# A helical minibinder against glucosamine-6-phosphate deaminase

We began with a 67-residue helical minibinder lying against a bacterial glucosamine-6-phosphate deaminase. Every structure and outcome here was a computer prediction, and none came from a bench experiment.

Target sequence: MEIIVCKDYEEMSRRAAELAAEGLRQRPDGLLSFAGGETPLGTVHVFADMVNRREVDISRAHYVSLDEWVGLSNADEGSCGLFNNRELLARLKKPFAACRIINGAAENMEAERDALNAYFAQYGPLTVSVLGVGMNGHLGFNEDGVSFDLDAHIVPLSETTKRVMSKYFGEKFHPTHGISQGIRQIMAAERVILIANGAHKADIIQKAVTGPVTNSVPASVLQNHPKCYVVLDEAAAAKL

Starting design: DDDELEREFEALAFIFERYLTGEEFDELFELRFSSEDPDEFAESFRDSAELRRLRRNRGSFASLMEE

Here is the predicted structure of the unmutated complex.
Amino acid sequence: MEIIVCKDYEEMSRRAAELAAEGLRQRPDGLLSFAGGETPLGTVHVFADMVNRREVDISRAHYVSLDEWVGLSNADEGSCGLFNNRELLARLKKPFAACRIINGAAENMEAERDALNAYFAQYGPLTVSVLGVGMNGHLGFNEDGVSFDLDAHIVPLSETTKRVMSKYFGEKFHPTHGISQGIRQIMAAERVILIANGAHKADIIQKAVTGPVTNSVPASVLQNHPKCYVVLDEAAAAKL
Amino acid sequence: DDDELEREFEALAFIFERYLTGEEFDELFELRFSSEDPDEFAESFRDSAELRRLRRNRGSFASLMEE
């Protein structure tokens, strides 16, 4: 792991985007994936701007999304698909050569999983994987106890997560499953860029970087990756 | 009891990590440590000014939360 401590969220985003662009320059027909959400938002925007300024060429490159809530379409607020479409793809002046965004609203989610794995067989392995990390060390929907030998898979949400959804979200938002790239696909990437910001990430970053490699902290597997960058703000790096 | 609060917080964090900025999440994190049990945390979370602001500012995702 190469640890990069940045002064703030904006510098973290710039550094992560630069590392992603470097990876694609080294393999211009490669496969790129960004995690979604507020943590990678700045990275995604900086990367799109670099493409539009012609600092990196994606015309031969391919894209794949990391994960999705089963039951949400790419148009639904809160979906990873809407994030990818709105914050990355819609900002690009020219498209990737091919793009696969997981459809959480597919009528047959087993077929969606199989199509995702076929996409990896065609265009993979990943050239660049940009990931956030959960407070428990999860990557996408690869939670505590996940097998590191999985490719893309459908995963039931924990009973605690479902109860919390019922308690706080009621009937409006109650997925029971997620679909995610697997740890085997992430570990096959030519480069992994793990990003985190905020004091609430300091403990899990310490465990993932310095603790034992264990599937009870899925991100800890990245210690075994030959080219992993860990890009942090000062708050997230506080316990390193 | 403290273990139950920790598990509930982790599940909520799992859901919300995509939708909160680092600063907003740090504030939610502090709420965890000011609470004694899951029911106190849930009450504080629902009434949090940061989460009410999130509901108003995040469009239709904020509408997914029970009012």

The binder's first helix made the most extensive contact, running from the target helix bearing Thr160, Val164 and Tyr168 toward target Trp69 and Asp67. Its second helix met target Met135 and His200, while its third helix and tail gathered around target Tyr168 and Phe169. Each design was compared with the parent sequence, meaning the best one so far.

## The first helix and its neighbors

The first design had leucine in place of Phe9, which lay against target Met135, and aspartate in place of Glu66, which touched target Phe169 and shared a backbone hydrogen bond with Tyr168. Predicted affinity went down. Leu9 found no steady partner, and the backbone of Asp66 bonded to target Lys172 instead. Either smaller side chain may have lacked the reach.

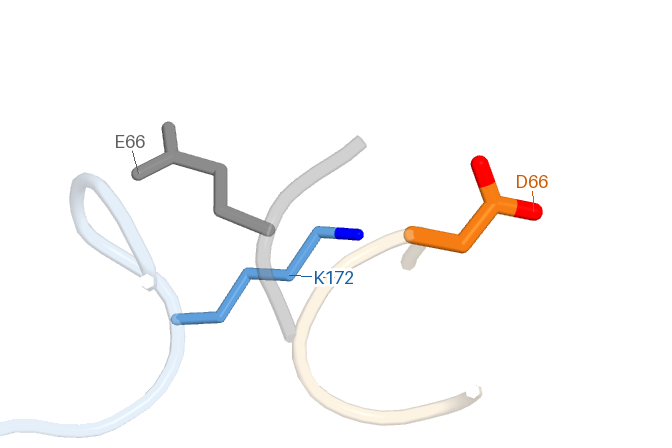
Aspartate in place of Glu66 near target Lys172, with the old binder laid onto the new pose; old side chains are gray, new ones orange and target residues blue. Dashes in these pictures mark polar contacts in a single prediction; the text follows the consensus of the predictions, so the two can differ.

Next came aspartate in place of Glu8 and tyrosine in place of Glu17. Glu8 had a salt bridge to target Lys167 and a hydrogen bond to Tyr168, while Glu17 hydrogen-bonded to target His138 and the Met135 backbone. Scoring suggested much poorer binding. No reliable pose emerged, so we could only suspect that the shorter acid or the bulky ring had upset these polar contacts.

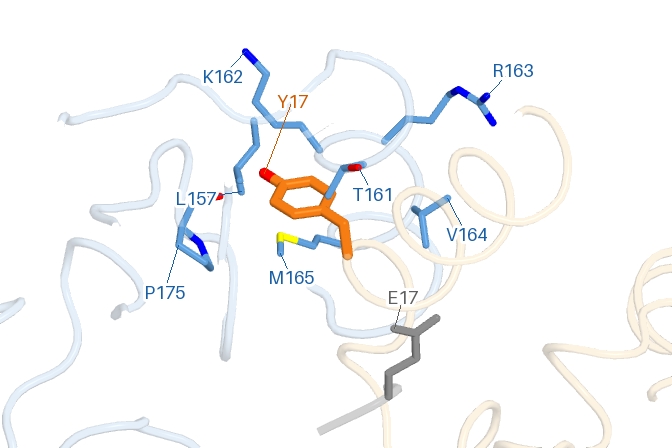
Tyrosine in place of Glu17, laid onto the earlier pose near target Thr161, Val164 and Met165.

We then saw glutamine in place of Arg18 and asparagine in place of Ala42. Arg18 formed a salt bridge with target Asp67, lay against Cys80 and Phe141, and bonded backbone to backbone with Glu38; Ala42 touched target Tyr168. All told, this design was predicted to bind far more weakly. Its placement was uncertain, but glutamine had no charge to offer the target's aspartate, one plausible cause.

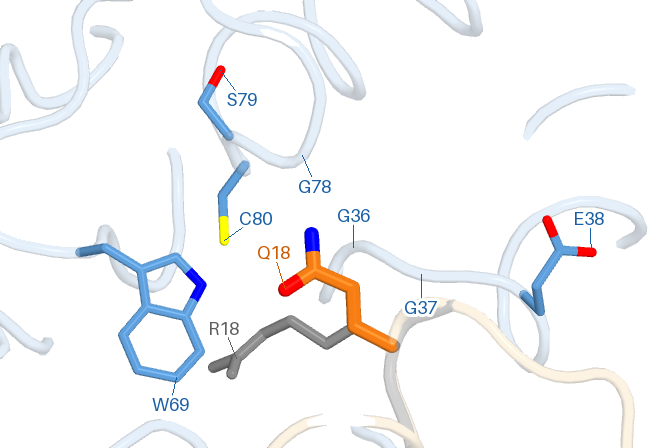
Glutamine in place of Arg18, with target Glu38, Trp69 and Cys80.

Another design put serine in place of that same Arg18, with methionine in place of Phe16, which rested on target Phe169. Set against the parent sequence, its computed affinity came out far behind. Again the model could not settle on a pose. Losing the salt bridge, the aromatic contact or both could have been responsible.

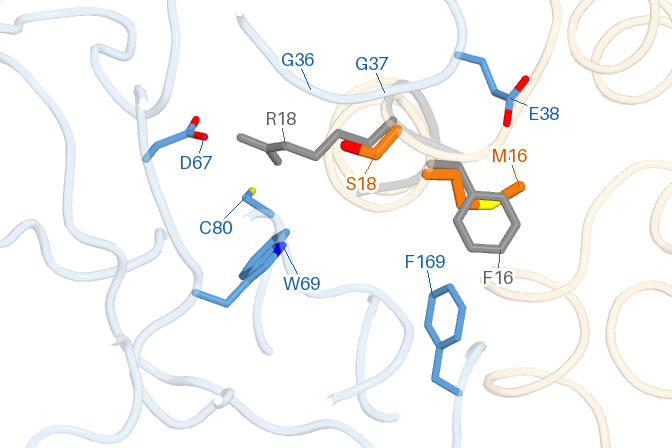
Serine in place of Arg18 and methionine in place of Phe16, with target Asp67, Trp69 and Phe169.

Methionine in place of Arg18, the partner of target Asp67, came with leucine in place of Met65, which touched target Phe169. Predicted affinity fell. This pose too was unreliable. Methionine kept much of arginine's length, which hinted that length without charge was insufficient, though the tail substitution may have contributed.

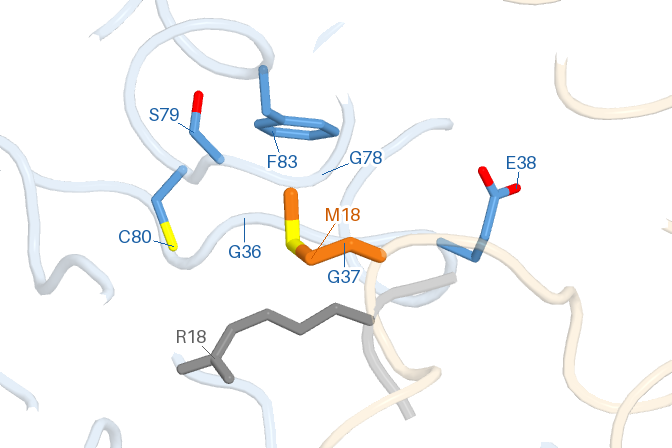
Methionine in place of Arg18, with target Glu38, Cys80 and Phe83.

## Around the target's Tyr168 and Phe169

The next design had arginine in place of Phe45 and lysine in place of Phe61, whose rings had leaned on target Tyr168 and Phe169, respectively. Scoring pointed to much poorer binding. There was no trustworthy pose to inspect, but charged side chains were probably poor replacements on this greasy patch.

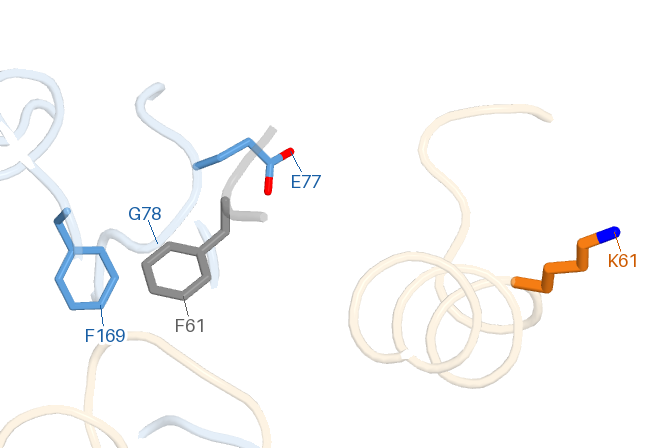
Lysine in place of Phe61, laid onto the earlier pose beside target Glu77, Gly78 and Phe169.

Then came glutamate in place of Asp2 and phenylalanine in place of Leu51, neither of which had steadily touched the target. Overall, the design was predicted to bind more strongly, and it became the parent sequence. Glu2 stayed clear, whereas Phe51 reached target Tyr168, which lost contacts with binder Glu8 and Ala42. The added aromatic packing was the likelier explanation, although it was never tested alone.

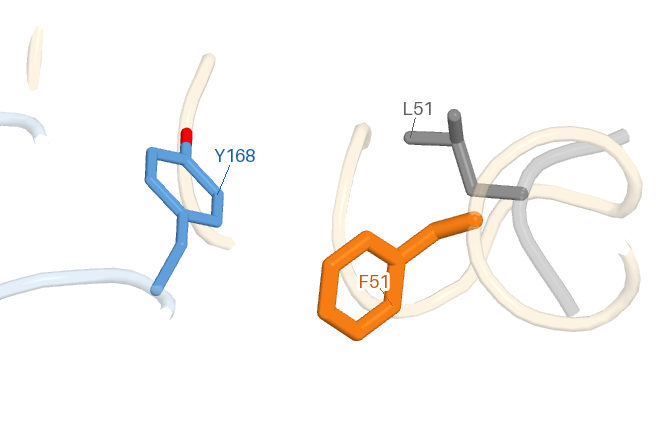
Phenylalanine in place of Leu51, with target Tyr168.

## Polar contacts along the first two helices

Glutamate went in place of both Arg7 and Asp26. Arg7 only grazed target Thr160, while Asp26 hydrogen-bonded to target His200 and the backbone of Ala199 and His200. Computed affinity came out about even with the parent sequence, which was retained. Glu7 remained peripheral and Glu26 kept those hydrogen bonds, so either acid seemed able to serve at position 26.

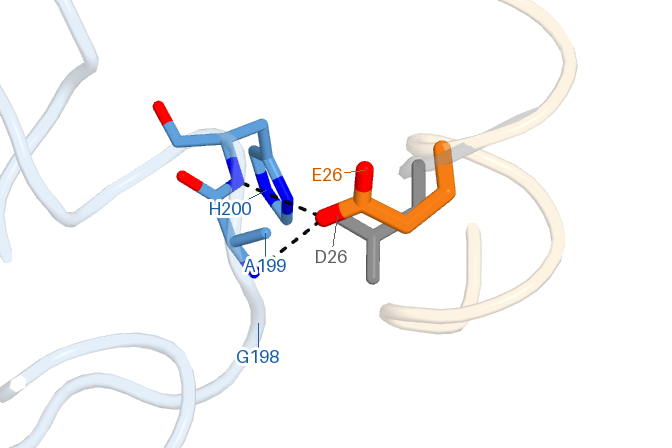
Glutamate in place of Asp26, with target Gly198, Ala199 and His200.

The following design had aspartate in place of Glu17, by now only brushing target His138 and its neighbors, and phenylalanine in place of Arg18, still paired with target Asp67. Predicted affinity dropped. Asp17 formed a salt bridge with target Lys201, and Phe18 kept the backbone bond while settling against target Gly36, Gly37, Cys80 and Phe83. These gains apparently did not repay the lost pairing with Asp67.

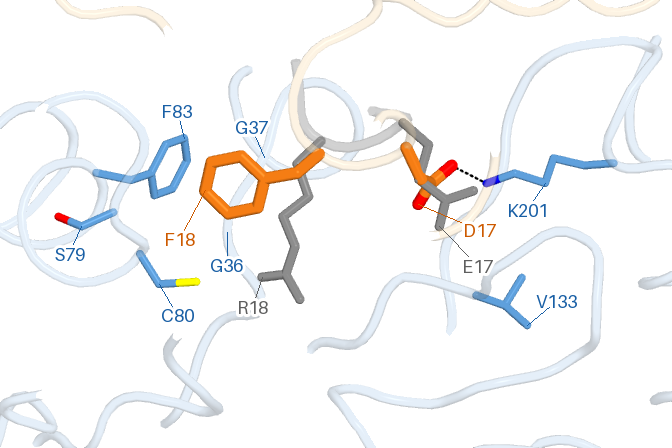
Phenylalanine in place of Arg18 and aspartate in place of Glu17, with target Cys80, Phe83 and Lys201.

Glutamine in place of Glu8, which touched target Val164 and paired with Lys167, accompanied isoleucine in place of Leu20, which skimmed target Glu38. Scoring suggested poorer binding. Ile20 remained marginal, and Gln8 offered the lysine a neutral hydrogen bond instead of a salt bridge. The missing charge seemed the more probable cause.

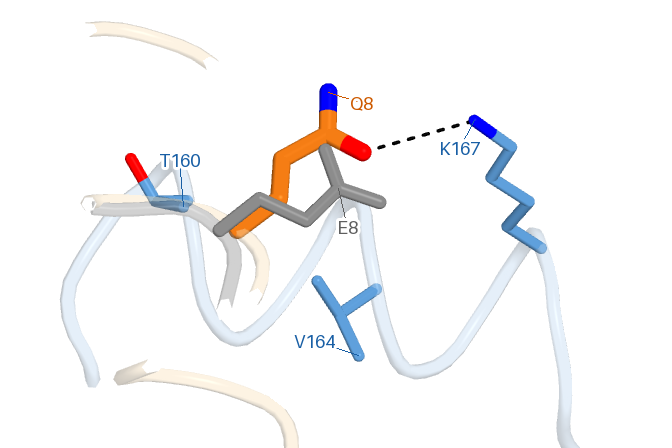
Glutamine in place of Glu8, with target Thr160, Val164 and Lys167.

## The tail and the helical contacts

We next had methionine in place of Phe25, which lay on target Met135 and His200, and leucine in place of Phe61, which lay on target Gly78 and Phe169. All told, the model expected stronger binding, and both substitutions entered the parent sequence. Met25 held only target His200, while Leu61 kept the old contacts and added target Phe173. Binder Glu8 also gained a salt bridge to target Arg163, though salt bridges elsewhere were lost. Leucine may have fitted better between the target's rings, but the credit could not be divided.

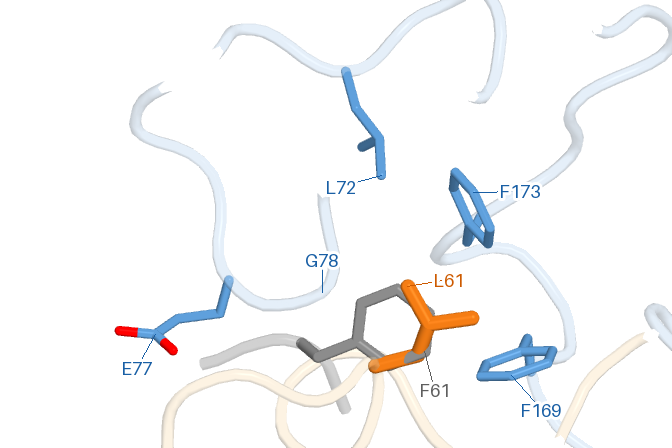
Leucine in place of Phe61, with target Gly78, Phe169 and Phe173.

Serine in place of Phe14 came with phenylalanine in place of Leu64. Phe14 nestled among target Trp69, His138, Phe141, Glu143 and Thr161, and Leu64 touched target Phe169 and Phe173. Against the parent sequence, predicted affinity came out behind. Phe64 kept its partners and added target Gly78, but Ser14 scarcely reached His138. Emptying that pocket probably outweighed anything gained in the tail.

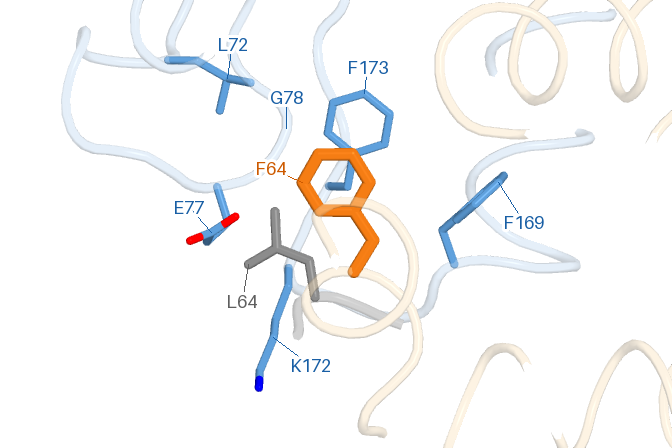
Phenylalanine in place of Leu64, with target Gly78, Phe169 and Phe173.

Then we had aspartate in place of Tyr19, which hydrogen-bonded to target Trp69 and the Gly78 backbone, and glutamate again in place of Asp26, beside target Ala199 and His200. Predicted affinity fell steeply. Asp19 merely brushed target Glu38, and Glu26 held only Ala199. Since Glu26 had been tolerated earlier, losing the tyrosine was the stronger suspect, although the weakened hold on target His200 may have added to it.

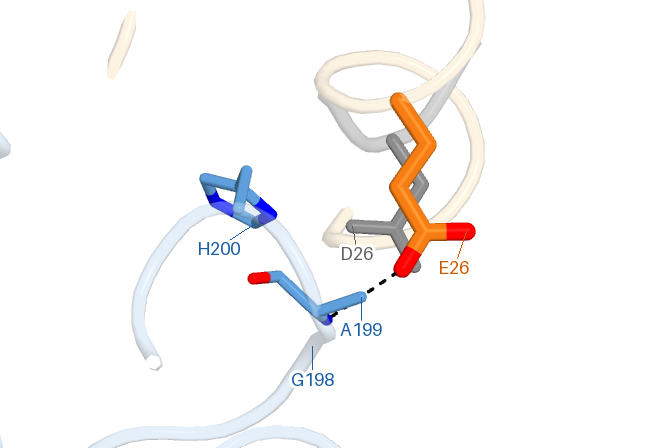
Glutamate in place of Asp26, beside target Gly198, Ala199 and His200.

Another design carried tyrosine in place of Met25, on target His200, and glutamate in place of Leu64, on target Phe169 and Phe173. Scoring indicated much poorer binding. Tyr25 regained target Met135, though binder Asp26 lost some packing, and Glu64 hardly touched either ring. A carboxylate was probably ill suited to that hydrophobic surface.

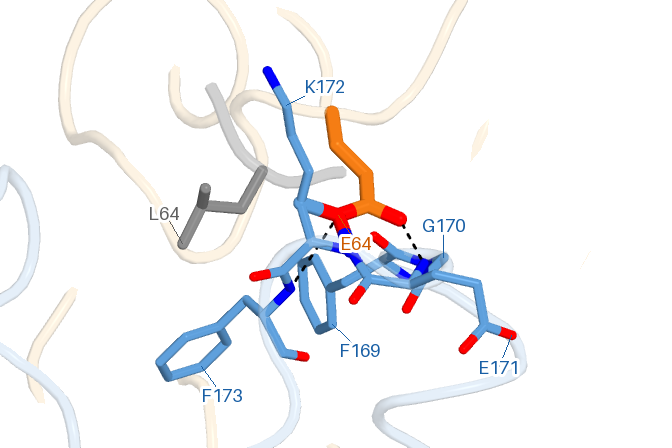
Glutamate in place of Leu64, with target Phe169, Lys172 and Phe173.

Valine in place of Leu12, which touched target Tyr168, came with proline in place of Glu66, which touched target Phe169 and Gly170 and bonded to the Tyr168 backbone. Taken together, they were predicted to strengthen binding, and both were kept. Val12 still met target Tyr168, and Pro66 stayed on Phe169 without the backbone bond. The contacts did not explain the gain; proline may have stiffened the tail.

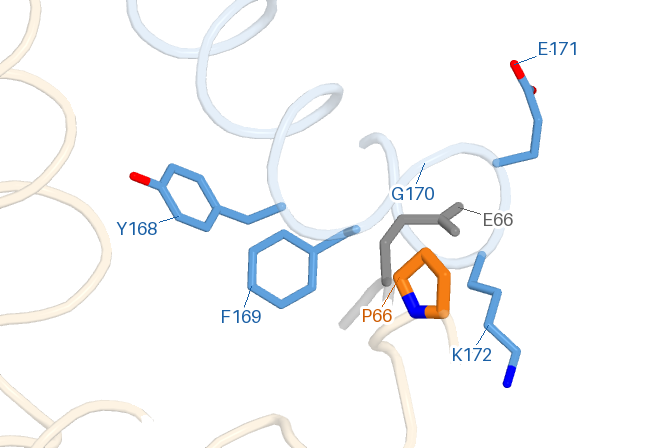
Proline in place of Glu66, with target Tyr168, Phe169 and Gly170.

## The whole interface

That last design was the best overall, with a confidently modelled interface and predicted binding far better than at the start. It carried forward Glu2, Val12, Met25, Phe51, Leu61 and Pro66.

Final design: DEDELEREFEAVAFIFERYLTGEEMDELFELRFSSEDPDEFAESFRDSAEFRRLRRNRGSLASLMPE

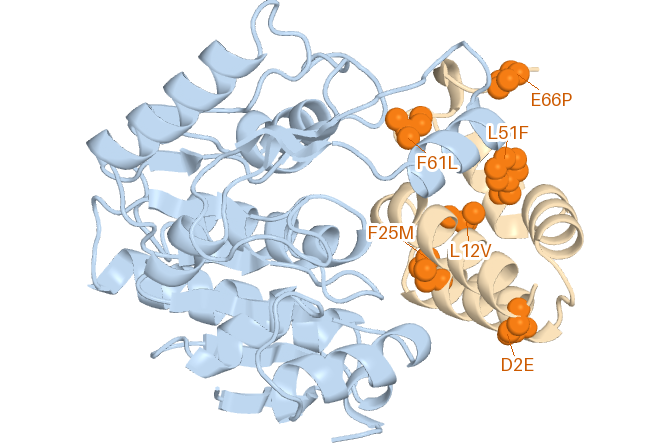
The final complex, with the target pale blue, the binder pale orange and side chains that differ from the start as orange spheres.

Because substitutions came in pairs, the lessons for single positions remained inferences. On the binder's first helix, the predictions favored an aromatic ring at 14 for the pocket by target Trp69 and Phe141, arginine at 18 for target Asp67, tyrosine at 19 for target Trp69 and Gly78, and glutamate at 8 for target Arg163 and Lys167. On the second helix, they favored keeping an acid at 26 against target Ala199 and His200.

Around target Tyr168, Phe169 and Phe173, they favored hydrophobic cover: phenylalanine at binder positions 16, 45 and 51, and aliphatic side chains at 12, 15, 61 and 64. The changes to avoid, by these predictions, were putting charge on that patch, shrinking Phe14 or Tyr19, and removing the charge of Arg18 or Glu8.